An antibody Fv against a GSKIP domain-containing protein

This site poses a problem of mixed chemistry. Aromatic and aliphatic side chains lie among charged residues and loop backbone, so a binder has to cover nonpolar surface without stranding the polar groups beside it. The target is a GSKIP domain-containing protein from Bdelloidea, possibly just one domain of it. All structures and outcomes here are computed, and none comes from an assay.

Target sequence: MNERSGEQGDFLAEAQLAINDVGDGIVAEKNLSKRLNNPDDMSTGYINIKSNSNKEYCIELSLKGYRIVGYHFDDNNQPSNIYYESLQALLTNESKSYVNSFAESLQQKLFATKHQLEQDQDNDDDDDDDKDHNSNSDKQNKE

Starting Fv: VH: EVQLVESGGGLVQPGGSLRLSCAASGFTFSSSVMSWVRQAPGKGLEWVSLIYDDGSANYADSVKGRFIISRDNSKNTLYLQMNSLRAEDTAVYYCARVAFLFSLSVWGQGTTVTVSS VL: DIQLTQSPSFLSASVGDRVTITCRASQGNGTPVAWYQQKPGKAPKLLIYGNTKLQSGVPSRFSGSGSGTEFKLTISSLQPEDFATYYCQQVNDDDRLTFGQGTRLEIK

Backbone model:
């Protein structure tokens, strides 16, 4: 019973861990579906994601991995046949808004690190680490 | 504690039948996907079969039509009915719980089946 | 069906060595790999799932990598208890499992 509670959390626990690994600023909303999840049935887990462009996804977690099952919160009526091994892989492939928000978050972290190093050191800030700058700037500006 | 305990192995003649059991404890068996994996002496692991919580099942080609996986959720027990046994079915048979991405997270100790004239 | 080929099939190494075992799938379908350790007379033990995810209770010296058709298990500093046989495993499109042939790791 006690291991069942920890094991019962395998897909719910995996889903919660996956949600926790998505930074709050990278999506507008993330939660476990209260309507679709059944705490007595560990065979599936359901995740709601709202992107920063306000697109919604309902995502099923199962033995097969993560897949989109709907395009509104708590909607499992449009299951995809495409599975991903992680929530991040799914969002990277299915949400341009997620990719853009993730890239902006990374640039912000690199800027903060550079700023901290400049406060601690005199010199030699190589702040040109912008290969994403060349490849993504047009799309980021159009979003 | 999560445990799986196999039983029912033994010596059987070619063409015979044997039923293996796997007693499960420490987790909700009725919602779990379960599998059998075997290992011939001195050889590697070979997947045999799996069964979903709803009773649907998949089999390796080498055993399809001869082996039947089943479950009794009221007894927390997984079964493997082995019919028309052959010498190449000689192995240690493990039961396992199937977890995320079809990983086998929990294994029993195994039970030995010997098919010999 | 996918066939998994491990290399090497046999490896001799010393305590403290870094060891890498490769698993190659005959075709890629995006399906991740799991890795298992088996000691003589014992059941296998799950080490890695989803290519890179460390199973609970497994030492951090074990790591997994790879995608597509090539996957690797790395032990960063070999310990005496790591001498065992290692297997990779994948699932195909019909929810059927396949194991590699195994890699036996022995003390030098």

Numbering runs sequentially along each chain. At the start, CDR-H3 makes most of the contacts. Heavy-chain F100 lies against target F11, L61, G65 and Y66, heavy-chain L101 hydrogen-bonds backbone to backbone with target L63, and heavy-chain F102 covers target L63 and K64. Salt bridges join heavy-chain R97 to target E7 and light-chain D95 to target K64. Each trial modifies the best design so far, called the reference, and is compared with it.

Trial 1. The light-chain P32→N variant is predicted to keep the binding strength of the reference. Neither side chain makes a lasting target contact from this CDR-L1 position. The pose shifts, and heavy-chain R97 gives up its salt bridge with target E7 while coming to rest against Q8. The change is not kept.

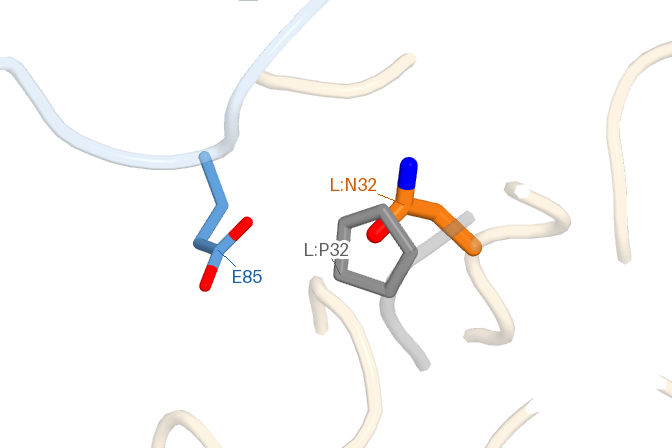
Light-chain P32→N near target E85, with the old side chain in gray, the new one in orange and target residues in blue. Only one of the repeated predictions is pictured each time, with dashes for its possible hydrogen bonds; only those that persist from model to model count as bonds in the text.

Trial 2. Applied to the reference, heavy-chain F100→S strongly disfavors predicted binding. The phenylalanine spans target F11, L61, G65 and Y66, whereas the serine variant cannot be placed with confidence. A small polar side chain presumably leaves this largely nonpolar patch uncovered. The reference stands.

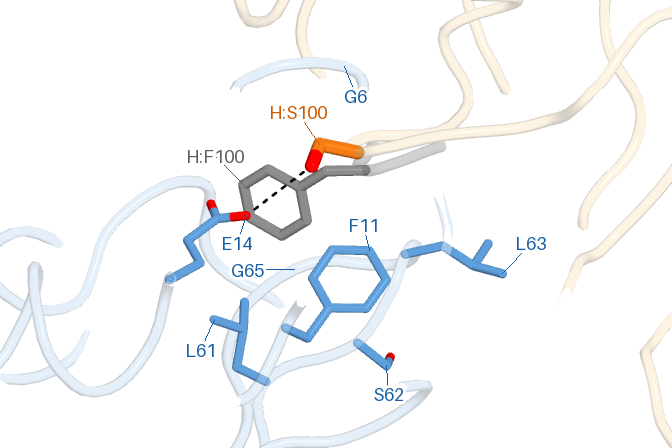
Heavy-chain F100→S with target F11, L61, L63, G65 and their neighbors.

Trial 3. The binder bearing heavy-chain F27→G and light-chain D95→S is predicted to engage the target less tightly than the reference, and both changes are dropped. No reliable pose emerges. Serine cannot form the salt bridge that D95 makes from CDR-L3 to target K64. F27 has no persistent target contact, but glycine there could loosen CDR-H1, so the loss cannot be assigned to either change.

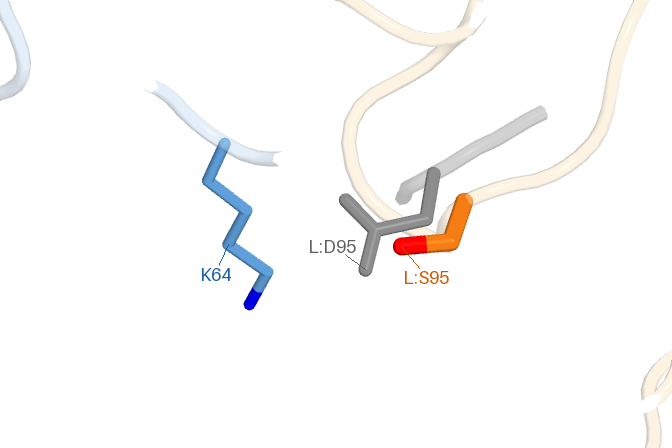
Light-chain D95→S beside target K64.

Trial 4. With heavy-chain A99→W, the modelled interaction is about as strong as that of the reference. The CDR-H3 alanine only grazes target L63, while the indole reaches G9, D10 and F11. The pose shifts, however: heavy-chain V33 and V98 leave target L63, and heavy-chain R97 loses its bridge to E7. New contacts seem to be paid for with old ones, and alanine stays.

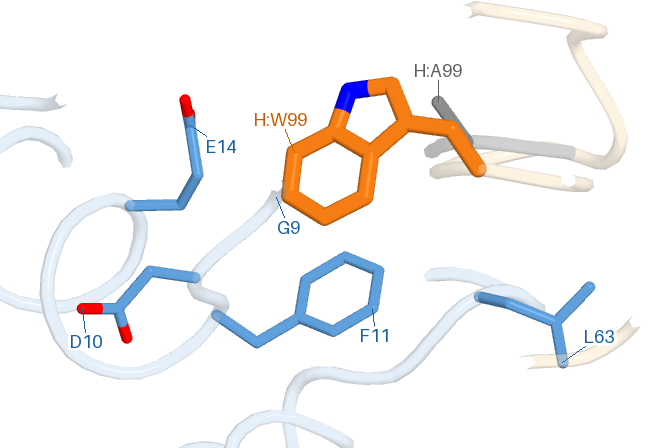
Heavy-chain A99→W with target G9, D10, F11, E14 and L63.

Trial 5. Light-chain N29→T favors predicted binding, and this variant becomes the reference. Neither residue holds a contact with the target from CDR-L1. Elsewhere, heavy-chain R97 switches its salt bridge from target E7 to E3, but the contacts offer no clear explanation for the gain.

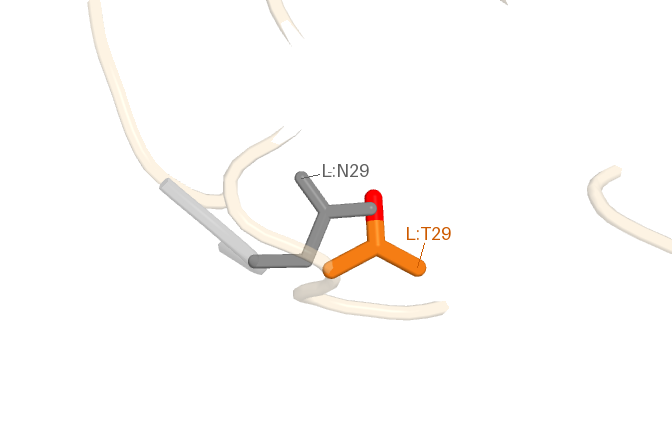
Light-chain N29→T, with no target residue close enough to be drawn.

Trial 6. The binder bearing heavy-chain F102→D is expected to engage the target far less tightly than the reference. The CDR-H3 ring lies across target L63 and K64, and with aspartate there is no trustworthy pose. A carboxylate might seem a good partner for lysine, but it probably cannot replace nonpolar contact with the leucine and the lysine's aliphatic stem. Phenylalanine stays.

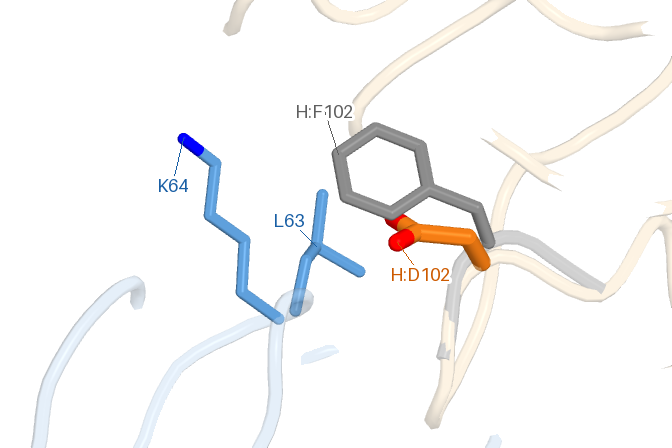
Heavy-chain F102→D with target L63 and K64, the variant laid onto the earlier design's pose.

Trial 7. The light-chain G30→R variant gains predicted strength over the reference and replaces it. Glycine has no stable contact, whereas arginine lies against target I82 and makes a backbone-to-backbone hydrogen bond with Y83. No salt bridge appears for the arginine. The likely benefit is that its long side chain supplies packing while CDR-L1 settles against this target loop.

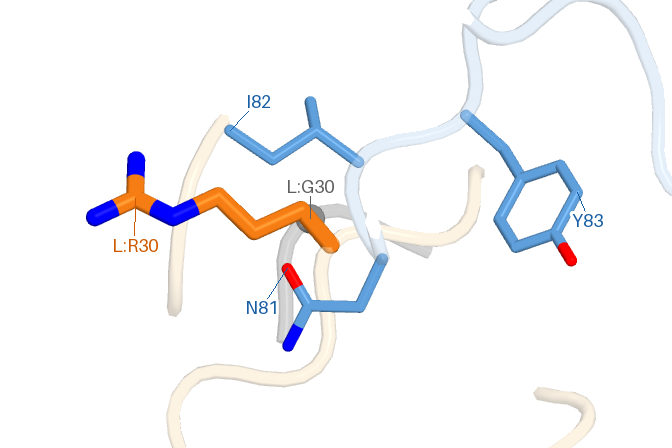
Light-chain G30→R with target N81, I82 and Y83, the old binder laid onto the new pose.

Trial 8. Heavy-chain F100→V heavily disfavors binding in the model and is discarded. In the reference, phenylalanine touches target F11, L61, L63, G65 and Y66. Valine keeps F11 and L61 and adds E14, but loses the other three. The pose shifts, bringing heavy-chain T28 and S31 to target residues D40 through M42, without making up the loss. Hydrophobicity alone seems insufficient, and the position apparently needs the ring's reach too.

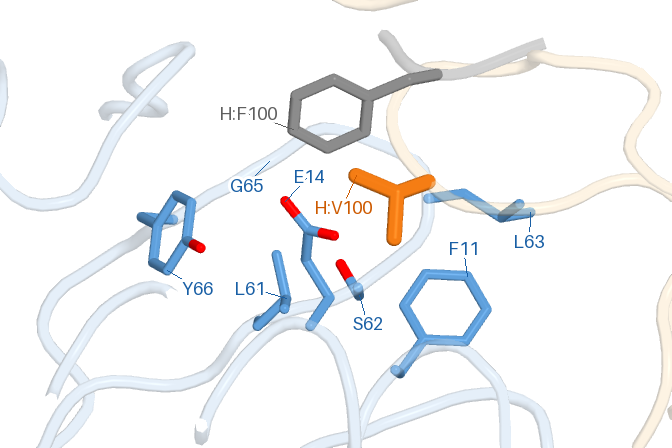
Heavy-chain F100→V with target F11, E14, L61, L63, Y66 and their neighbors.

Trial 9. The binder bearing heavy-chain S103→K and light-chain T29→N is predicted to engage the target more tightly, and becomes the reference with both changes. Where serine had no regular partner, the CDR-H3 lysine forms a salt bridge with target E7. The restored asparagine, undoing trial 5, just brushes target N81, and heavy-chain S31 gains a hydrogen bond to the backbone of target Q8. The charge pair is an attractive explanation, but the two changes are not separated.

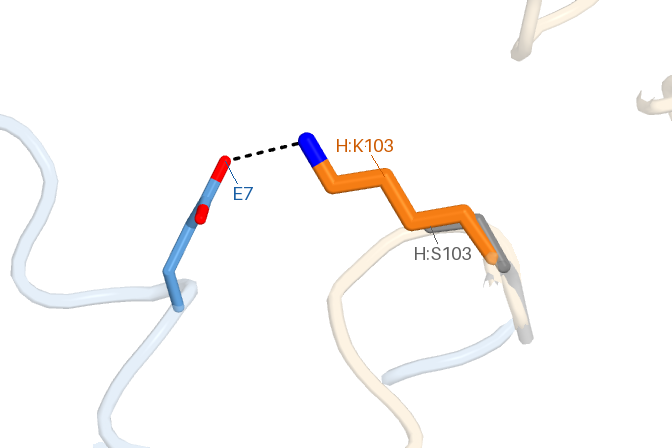
Heavy-chain S103→K beside target E7.

Trial 10. With light-chain N29→T and P32→S together, the computed interaction loses a great deal of strength. Light-chain P32 by now rests on target Y83. Serine loses that contact, and threonine loses the slight touch on N81. The pose shifts: heavy-chain F100 leaves target L63, L101 leaves E85, and S31 trades the backbone of Q8 for that of M42. New contacts from heavy-chain Y52 to target L63 and R97 to target D10 do not compensate. Neither change is kept, although threonine was favored in an earlier setting.

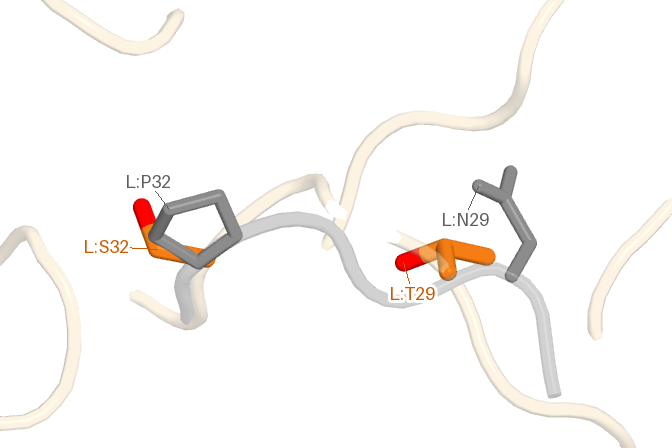
Light-chain P32→S and N29→T, the old binder laid onto the new pose, with no target residue close enough to be drawn.

Trial 11. Together, heavy-chain F100→Y and light-chain D93→Y disfavor predicted binding. Y100 retains most of the phenylalanine's contacts and hydrogen-bonds to the backbone of target E85, but loses Y66. In CDR-L3, D93 only skims target K64 and N81, while Y93 makes a backbone hydrogen bond to K64. Heavy-chain S31 loses its bond to target Q8. The added hydroxyl may fit poorly, or the lost negative charge near K64 may matter; this pairing cannot tell us which. Both are set aside.

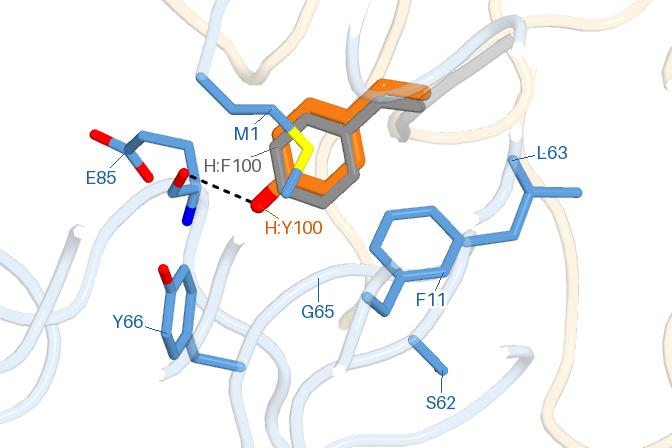
Heavy-chain F100→Y with target F11, L63, G65, Y66, E85 and their neighbors.

Trial 12. The binder bearing light-chain P32→S alone is predicted to engage the target less tightly than the reference. Three light-chain contacts with target Y83 disappear: the packing of P32 and T31, and the backbone hydrogen bond of R30. Target L63 also gains heavy-chain V98 but loses F100. Proline, which stays, probably both covers the tyrosine and holds CDR-L1 in shape. That would explain why it was replaceable in trial 1, before it touched Y83. The loss is smaller than in trial 10, suggesting that N29→T adds to the cost there.

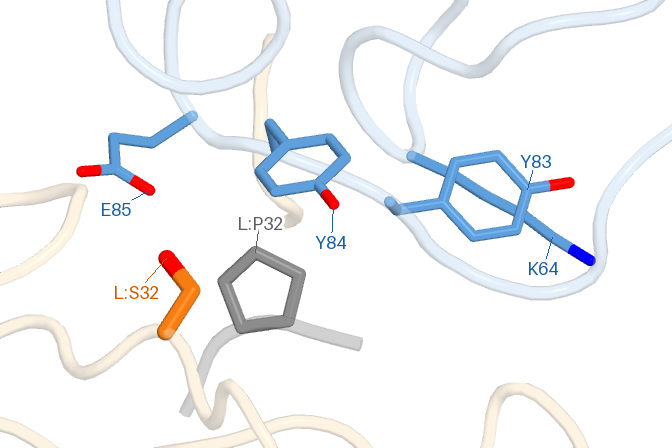
Light-chain P32→S with target K64, Y83, Y84 and E85.

Trial 13. The heavy-chain F102→M variant keeps roughly the predicted strength of the reference. Methionine covers the same target L63 and K64 and adds a backbone-to-backbone hydrogen bond with L63. Light-chain D95 gains packing against target K64, while hydrogen bonds from light-chain N92 to K64 and heavy-chain S31 to Q8 are lost. Set beside the aspartate result, this suggests a need for nonpolar bulk, aromatic or not. The reference is unchanged.

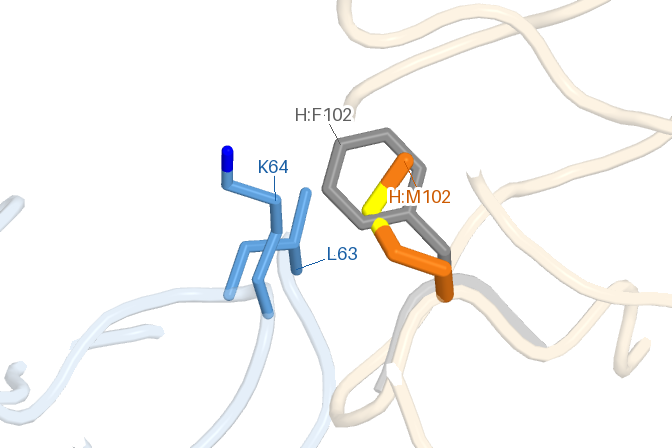
Heavy-chain F102→M with target L63 and K64.

Trial 14. Heavy-chain Y52→F is essentially binding-neutral in the model and is not adopted. Either ring makes only glancing contact with target L63 from CDR-H2, so the hydroxyl appears dispensable. Heavy-chain R97 and F100 pick up contacts with target E7 and G6, respectively, to no evident benefit.

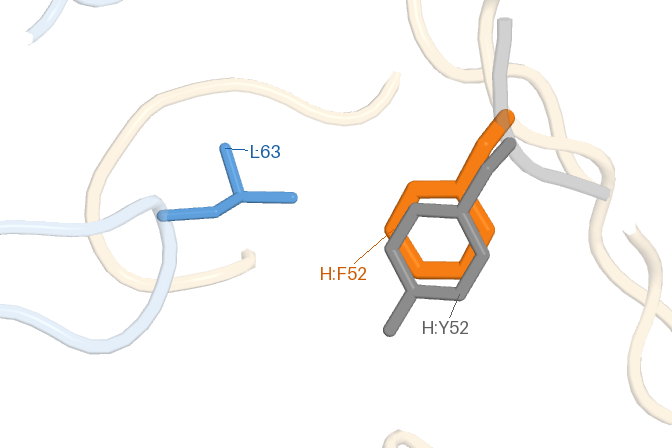
Heavy-chain Y52→F beside target L63.

The best design is the one from trial 9, which differs from the start by light-chain G30→R and heavy-chain S103→K. It is predicted to bind far better than the starting Fv, with a confidently modelled interface.

Final Fv: VH: EVQLVESGGGLVQPGGSLRLSCAASGFTFSSSVMSWVRQAPGKGLEWVSLIYDDGSANYADSVKGRFIISRDNSKNTLYLQMNSLRAEDTAVYYCARVAFLFKLSVWGQGTTVTVSS VL: DIQLTQSPSFLSASVGDRVTITCRASQGNRTPVAWYQQKPGKAPKLLIYGNTKLQSGVPSRFSGSGSGTEFKLTISSLQPEDFATYYCQQVNDDDRLTFGQGTRLEIK

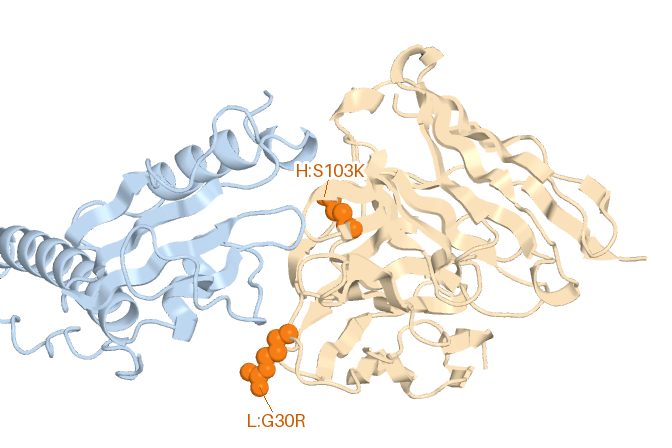
The final complex, with the target in pale blue, the binder in pale orange and side chains that differ from the start as orange spheres.

The predictions favor a nonpolar CDR-H3 core. Heavy-chain position 100 is best served, among the residues tried, by phenylalanine spanning target F11, L61, L63, G65 and Y66. Position 102 takes phenylalanine or methionine over target L63 and K64, and L101 between them pairs with the L63 backbone. Alongside, they favor a CDR-L1 that lies on target I82 and Y83, with arginine at light-chain 30 and proline at 32. Complementary charges, heavy-chain K103 to target E7 and light-chain D95 to target K64, belong to the favored design, though neither is tested alone. The predictions argue against small or acidic side chains in the core, against serine at light-chain 32 once that loop meets Y83, and against assuming that added bulk helps when it displaces existing contacts.